# Reading an antibody interface on CowN

A lysine projecting from a helix, ringed by heavy-chain side chains, was the most distinctive residue of this site. It belonged to the target, the N(2)-fixation sustaining protein CowN from Denitrovibrio acetiphilus, and the binder was an antibody Fv. All structures and binding effects described here were computed, not measured.

Target sequence: MCNCKKNIKVDESYVSFKDIDCFENACLVIDNLLRILKEPKNTNAYWEKFIEKIPEAYYTRDSKKDPSEALLYLVCSCTSNIMELFEEIDDEEAIDAMSKCEQECC

Starting design: VH: QVQLVQSGAEVKKPGASVKVSCKASGYDFKMQWMEWVRQAPRQGLEWMGEIIVLHGITRLNQKFKDRVTMTRDTSTSTVYMELSSLRSEDTAVYYCARGNYSIPMDYWGQGTLVTVSS VL: DIVMTQTPLSLSVTPGQPASISCRSSQSLVDKNGFNLLYWYLHKPGQPPQLLIYEASKRFSGVPDRFSGSGSGTDFTLKISRVEAEDVGVYYCMQGRELPFTFGGGTKVEIK

The predicted pose of the binder on its target:
């Protein structure tokens, strides 16, 4: 049987209703990114410029301070670069966070 | 070799202010943020506040309210904590610590003893 | 504020024997993503506190594997499988779930 590809919000899951929080999904990606960037060998000029774009709403953890969804757009527009770093480090938690955010919110 | 080097011990009189510095090295200063914690003699650890180094945003323990100010200087990779209107109960060792959301305090400075006496 | 309660207040341990420290929080420390924001520190006299365990169970870099953390929600445990002389000091749990961050009252570990 062939399955059509669909956005994650119409998932074939057999579990009950679930809530998707795209602001928090994006926050989790940034949490893992900043944890990985604690190690200087993982940083470079690209990531120095990236962190300057992180909205204040991330640090306050308040989605109401990000009405334009700037955090989610930042994460979704940089999926390839973020995943490349996470896969290079082979950090399973970080890879799972980026995958979840991409599938559910991007 | 993450290092946080704090300014030296201070002796102050009640009503004065103290400004403690914390110089960071061995990592990208703007990518992480800084926490401040103190320990009074024979007491436990008490969180004072944090500064998001990139933006200069601070979040402070309500207990310290209008008495504490935290600033940073990105050109010198240094964070400052200033405590005003000092009282004898502010006698403590003051620590800075590097962190982020996942790990609020991983590496700590050596501590700065502030003694407040008449 | 989240109240953190540690037990026991002190331990006297024969070298090479296990030790166990309990930490309870007045509220759940689980974040929106299911992580337990509970941290363990060792504070030796004359030194700054050092991180042992983050997110309840993850060992920080350079921490010996005789240290382990467990628990979830409001009930957490630090275990030292074989206490060594260098492990002497005061152990603190800390919650990072909400501001202000708060510490347990400490558990002093001594060699018997």
């Amino acid at each position: 049987m062939c399955n059509c590809k669909k956005n994650i919000k119409v998932d074939e899951s057999y579990v009950s209703f679930k809530d998707i929080d795209c602001f928090e999904n994006a926050c989790l990606v940034i949490d893992n990114l900043l944890r990985i960037l604690k190690e200087p060998k993982n940083t470079n000029a690209y990531w120095e410029k990236f962190i300057e774009k992180i909205p204040e709403a991330y640090y306050t953890r308040d989605s109401k301070k990000d009405p334009s969804e700037a955090l989610l757009y930042l994460v979704c527009s940089c999926t390839s670069n973020i995943m490349e770093l996470f896969e290079e480090i082979d950090d399973e938690e970080a890879i799972d966070a980026m995958s979840k955010c991409e599938q559910e919110c991007c | 070799q993450v290092q946080l080097v704090q300014s030296g011990a201070e002796v102050k009189k009640p009503g004065a202010s103290v400004k403690v510095s914390c110089k960071a090295s061995g990592y990208d200063f703007k990518m992480q943020w800084m926490e401040w914690v103190r320990q009074a003699p024979r007491q436990g650890l008490e969180w004072m506040g944090e500064i998001i180094v990139l933006h200069g945003i601070t979040r402070l323990n309500q207990k310290f309210k209008d008495r504490v100010t935290m600033t940073r200087d990105t050109s010198t990779s240094t964070v400052y904590m200033e405590l005003s209107s000092l009282r004898s109960e502010d006698t403590a060792v003051y620590y800075c610590a590097r962190g982020n959301y996942s790990i609020p305090m991983d590496y700590w400075g050596q501590g700065t003893l502030v003694t407040v006496s008449s | 504020d989240i109240v953190m309660t540690q037990t026991p207040l002190s331990l006297s341990v024969t070298p090479g024997q296990p030790a166990s420290i309990s930490c309870r929080s007045s509220q759940s420390l689980v974040d929106k993503n299911g992580f337990n924001l509970l941290y363990w520190y060792l504070h030796k006299p004359g030194q700054p506190p050092q991180l042992l365990i983050y997110e309840a169970s993850k060992r920080f870099s350079g921490v010996p594997d005789r240290f382990s953390g467990s628990g979830s929600g409001t009930d957490f445990t630090l275990k030292i499988s074989r206490v060594e002389a260098e492990d002497v000091g005061v152990y603190y749990c800390m919650q990072g779930r909400e501001l202000p961050f708060t510490f347990g009252g400490g558990t002093k570990v001594e060699i018997k």

The prefixes H: and L: mark the binder's heavy and light chains, each numbered sequentially. Unprefixed residues, such as that lysine, Lys38, are the target's. Each design was built on and compared with the baseline, the best design up to that point.

## 1. L:N33M

L:Asn33, in CDR-L1, hydrogen-bonded to Glu24 and lay against both Glu24 and Leu28. For the methionine variant, predicted binding deteriorated sharply, so the start remained the baseline. The complex could not be placed reliably, which left no trustworthy contacts to explain the drop.

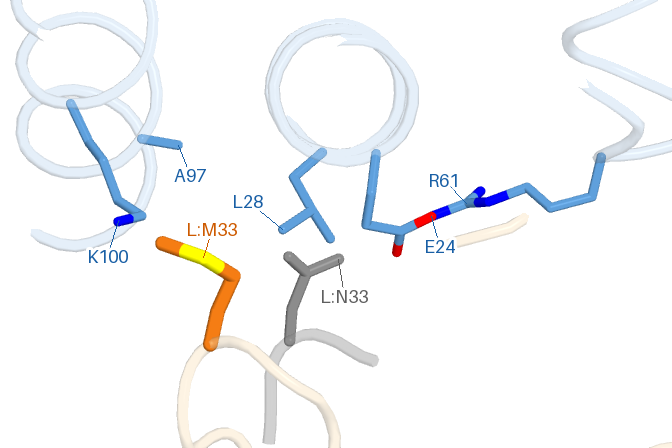
L:N33M with Glu24, Leu28 and Arg61; close-ups show the old side chain in gray, the new one in orange and target residues in blue. Each close-up shows one of several predicted models, with close polar atoms joined by dashes; the discussion ignores those that don't recur across predictions.

## 2. H:N100I

H:Asn100, in CDR-H3, hydrogen-bonded to the Leu34 backbone and touched Lys38. The change was predicted to be slightly affinity-enhancing and was kept.

Isoleucine rested against Leu34, Arg35 and Lys38. Leucine and the hydrocarbon stems of arginine and lysine can form a greasy patch, which probably suited a nonpolar partner. The gain may have been limited by the loss of the hydrogen bond, and by H:Gln32 releasing Leu34 and Lys38.

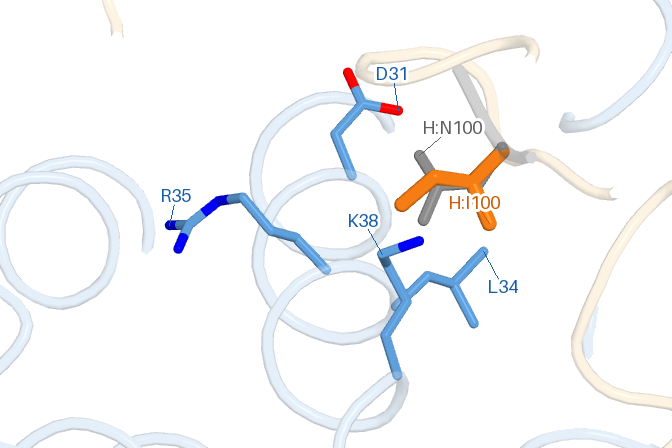
H:N100I with target Asp31, Leu34, Arg35 and Lys38.

## 3. H:W33L

H:Trp33, in CDR-H1, leaned on Tyr58 and Tyr59. The computed verdict on leucine was improved binding, and this design became the baseline.

Leucine kept only the Tyr59 contact, while H:His55 reached Pro55 and H:Arg59 reached Thr60. Although contacts were also lost elsewhere, the smaller side chain may have let neighbouring CDR-H2 settle more comfortably.

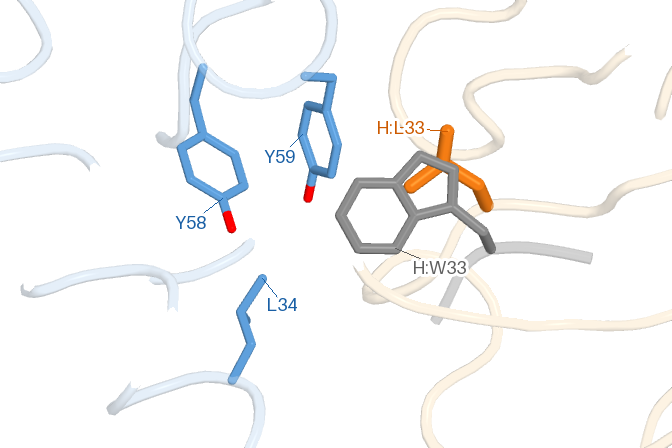
H:W33L with Leu34, Tyr58 and Tyr59.

## 4. L:N33M

Methionine was tried again on the current baseline, where L:Asn33 still bonded to Glu24 and touched Leu28. The variant's modelled engagement remained about steady, and it was not adopted.

Methionine lay against Glu24, and L:Lys32 gained a salt bridge to that glutamate, perhaps offsetting the missing hydrogen bond. The contrast with design 1 suggested that the effect of a change can depend on the surrounding sequence.

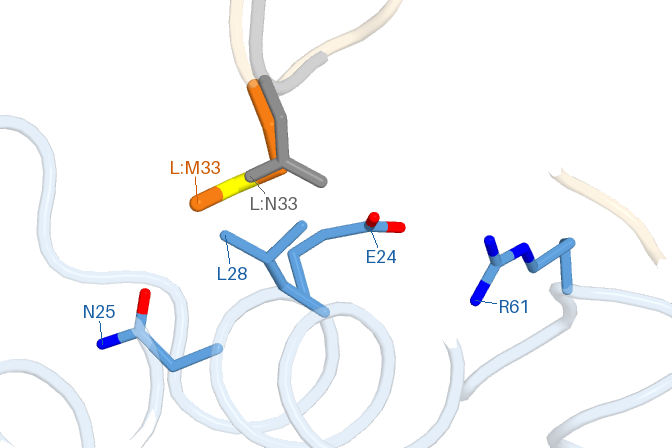
L:N33M with Glu24, Asn25, Leu28 and Arg61.

## 5. H:R59Y

H:Arg59, in CDR-H2, hydrogen-bonded to the backbone of the target's Tyr59 and touched Thr60. For this variant, predicted binding deteriorated greatly, and arginine stayed.

No dependable binding geometry emerged. A rigid ring may have been unable to reproduce arginine's flexible reach to the backbone, but that explanation remained tentative.

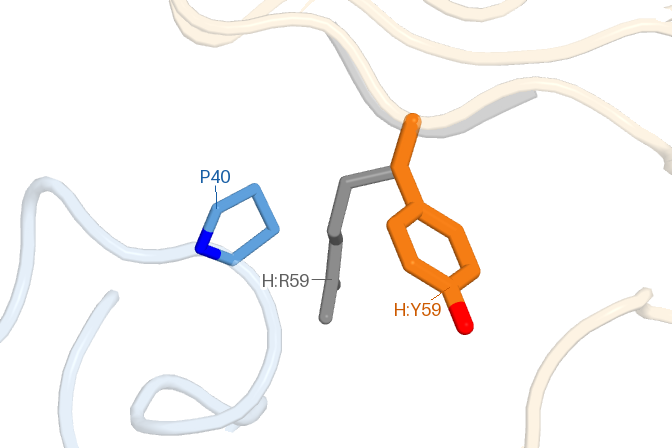
H:R59Y with Pro40, the previous binder superimposed on the new pose.

## 6. L:N33R

Arginine next replaced L:Asn33, the partner of Glu24 and Leu28. The change was predicted to be roughly affinity-neutral and was set aside.

Arginine kept the Leu28 contact and traded the Glu24 hydrogen bond for a salt bridge with Asp31. It also approached the positively charged Arg61, so attraction and repulsion may have cancelled.

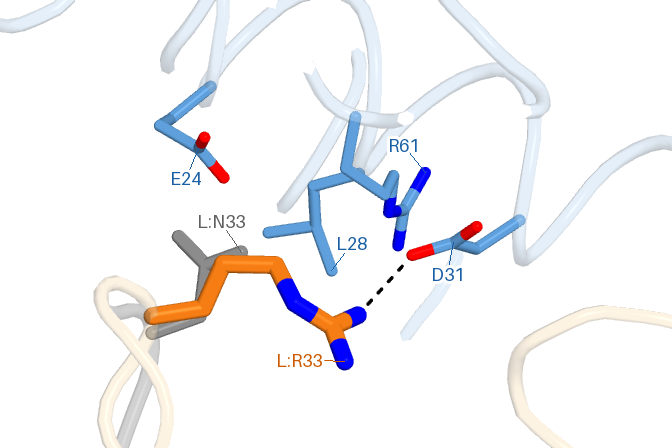
L:N33R with target Glu24, Leu28, Asp31 and Arg61.

## 7. H:Y101P

H:Tyr101, in CDR-H3, rested on Arg61. The verdict on proline was improved predicted binding, and it was carried forward.

Proline sat against Tyr58 and Tyr59 instead, while H:Ser102 met Asp31 and L:Lys32 formed a salt bridge with Asp21. Proline stacks well on aromatic rings and restricts loop motion, and either property could have helped.

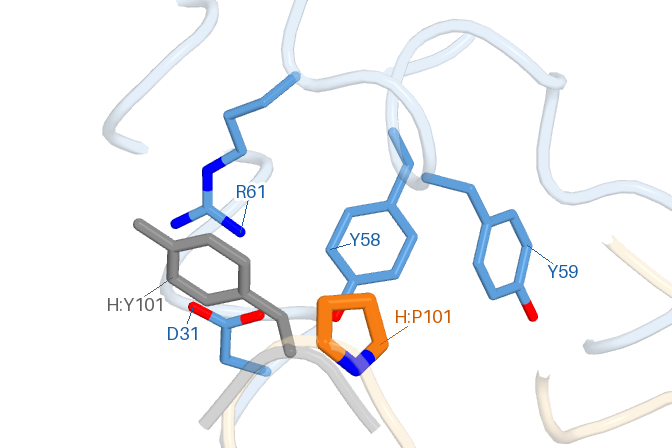
H:Y101P with target Asp31, Tyr58, Tyr59 and Arg61.

## 8. H:M31L

H:Met31, in CDR-H1, nestled among Leu34, Leu37, Lys38 and Ile51, with its backbone hydrogen-bonded to Tyr59. The variant's engagement was expected to remain about steady, and methionine was retained.

The shorter leucine reached only Leu34 and Leu37. Covering this hydrophobic pair may have been enough for the position.

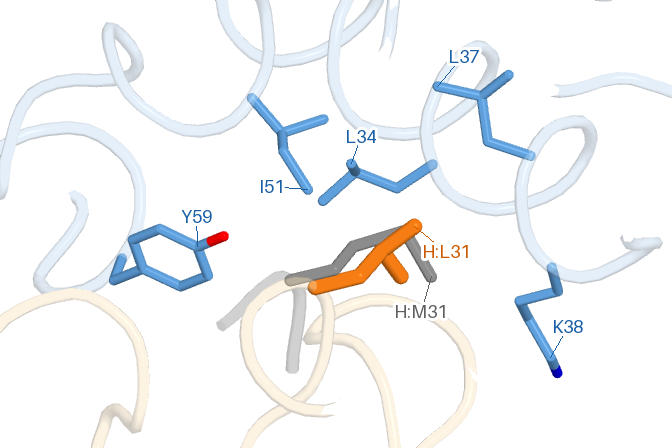
H:M31L with Leu34, Leu37, Lys38, Ile51 and Tyr59.

## 9. L:F60W

L:Phe60, in CDR-L2, only grazed Lys38. For the tryptophan variant, predicted binding persisted essentially unchanged, and the baseline stood.

The larger ring made fuller contact with Lys38, which also gained a hydrogen bond from H:Gln32. However, H:His55 left Tyr59 and H:Arg59 lost a bond to the Thr60 backbone, possibly balancing the gains.

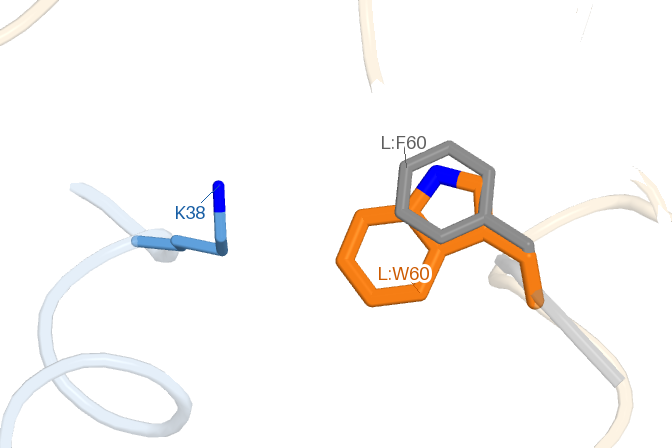
L:F60W with Lys38.

## 10. H:H55Y/I100L/S102R

In CDR-H2, H:His55 bonded to the backbones of Ile54 and Glu56 and touched Pro55, Glu56 and Tyr59. In CDR-H3, H:Ile100 covered Leu34, Arg35 and Lys38, and H:Ser102 met Asp31. Together the changes were computed to be about affinity-neutral, and none was kept.

H:Tyr55 preserved the backbone bonds but left Tyr59, H:Leu100 lost Arg35, and H:Arg102 formed salt bridges with Asp31 and Glu93. Meanwhile H:Arg59 released Thr60. The new charge pairs may merely have repaid these losses, though the individual effects could not be separated.

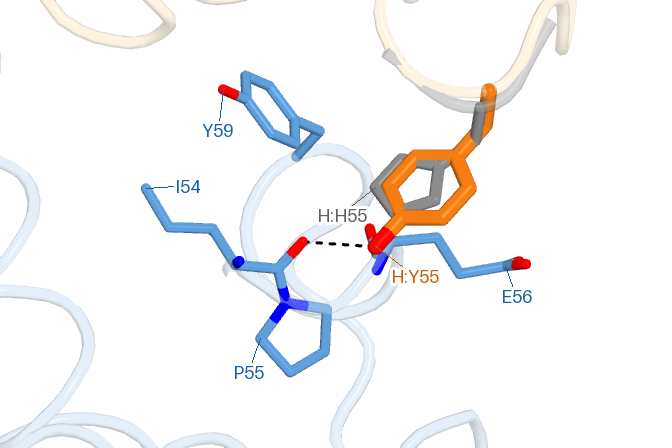
H:H55Y with Ile54, Pro55, Glu56 and Tyr59.

## 11. H:L54R

H:Leu54, in CDR-H2, lay against Glu52. The computed verdict on arginine was little change in binding, so leucine stayed.

Arginine touched Ile51 and Glu52 without forming a salt bridge, and H:His55 lost its bond to Ile54. Placing opposite charges near each other apparently offered no net benefit here.

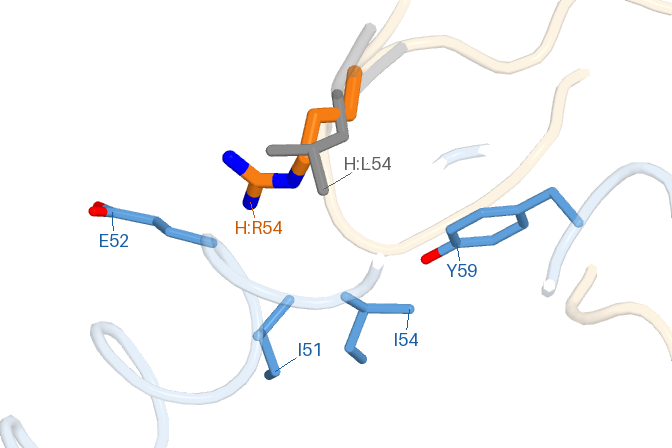
H:L54R with target Ile51, Glu52, Ile54 and Tyr59.

## 12. H:D28T

H:Asp28, in CDR-H1, scarcely reached Glu48 and Ile51. The threonine variant's predicted engagement held roughly steady, and the baseline was unaltered.

Threonine just brushed Ile51. Removing a negative charge near Glu48 seemed insufficient by itself.

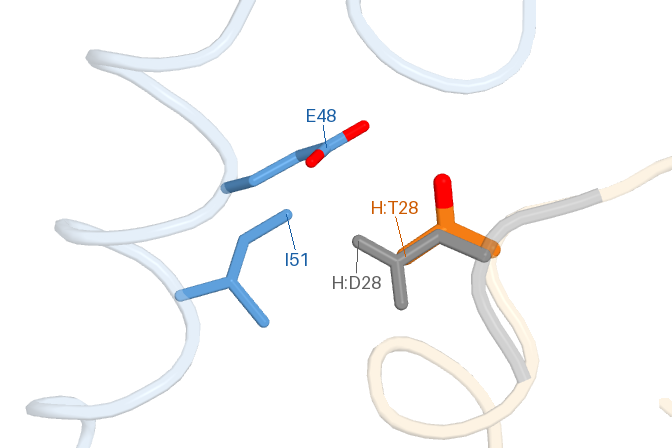
H:D28T with Glu48 and Ile51.

## 13. H:D28L/H:Q32Y/L:K58R

In CDR-H1, H:Asp28 skimmed Glu48 and Ile51, and H:Gln32 made only glancing contact with Lys38. L:Lys58, in CDR-L2, formed a salt bridge with Glu93. The combination was predicted to be slightly affinity-enhancing and became the baseline.

H:Leu28 settled against Thr43 and Glu48, H:Tyr32 and H:Ile103 both pressed on Lys38, and L:Arg58 maintained the salt bridge. Fuller packing was a plausible cause, but no single change could be credited.

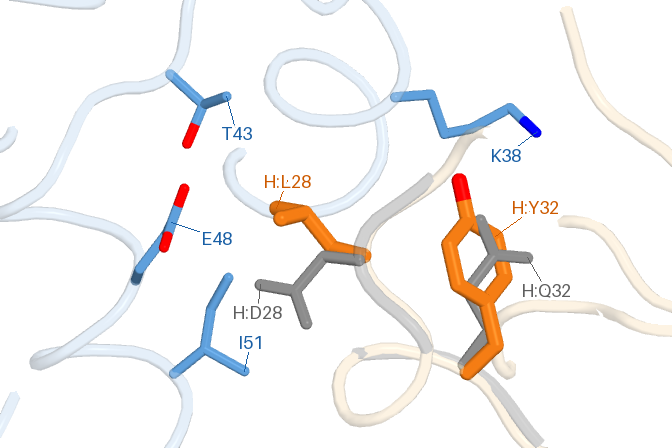
H:D28L/Q32Y with Lys38, Thr43, Glu48 and Ile51.

## 14. H:M31Y/I52M/R59Q

H:Met31 occupied the patch around Leu34, Leu37 and Ile51. In CDR-H2, H:Ile52 touched Tyr59, and H:Arg59 bonded to the backbones of Tyr59 and Thr60. For this variant, modelled binding deteriorated severely, and the changes were discarded.

H:Tyr31 left Leu34 and Lys38 but added hydrogen bonds to Thr43 and the Glu48 backbone, while H:Met52 extended to Glu56. H:Gln59 touched Thr60 without arginine's backbone bonds. Their loss was a plausible cause, consistent with design 5, although the other changes may have contributed.

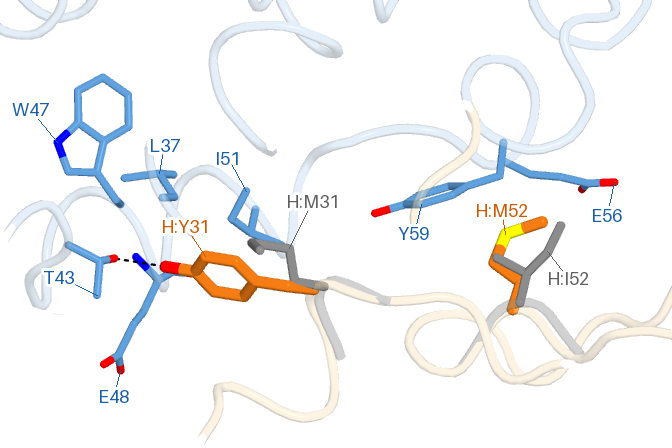
H:M31Y/I52M with Leu37, Thr43, Glu48, Ile51, Glu56 and Tyr59.

## What the predictions favored

Design 13 was the best overall, with far better predicted binding than the start and a confidently modelled interface. It carried H:D28L/Q32Y/W33L/N100I/Y101P and L:K58R.

Final design: VH: QVQLVQSGAEVKKPGASVKVSCKASGYLFKMYLMEWVRQAPRQGLEWMGEIIVLHGITRLNQKFKDRVTMTRDTSTSTVYMELSSLRSEDTAVYYCARGIPSIPMDYWGQGTLVTVSS VL: DIVMTQTPLSLSVTPGQPASISCRSSQSLVDKNGFNLLYWYLHKPGQPPQLLIYEASRRFSGVPDRFSGSGSGTDFTLKISRVEAEDVGVYYCMQGRELPFTFGGGTKVEIK

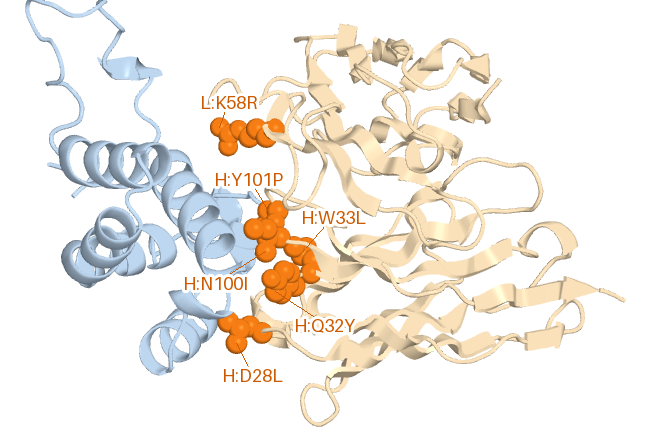
The final complex, with CowN in pale blue, the binder in pale orange and side chains differing from the start as orange spheres.

The predictions most clearly favored compact nonpolar residues, H:Leu33 and H:Pro101, over large aromatics beside Tyr58 and Tyr59. The helix bearing Leu34 and Lys38 suited aliphatic side chains at H:31 and H:100. Leucine at H:28 and tyrosine at H:32 were favored only as part of a group.

Polar contacts completed the interface. H:Arg59 and H:His55 bonded to target backbone, while H:Lys30, H:Asp106, L:Lys32 and L:Arg58 paired with Glu52, Lys38, Asp21 and Glu93, respectively. Replacing H:Arg59 was the main thing to avoid, since both designs lacking it fared far worse, and methionine at L:33 was neutral at best. Extra salt bridges or bulk brought no predicted gain in designs 6, 9 and 10, where existing hydrogen bonds were lost in exchange.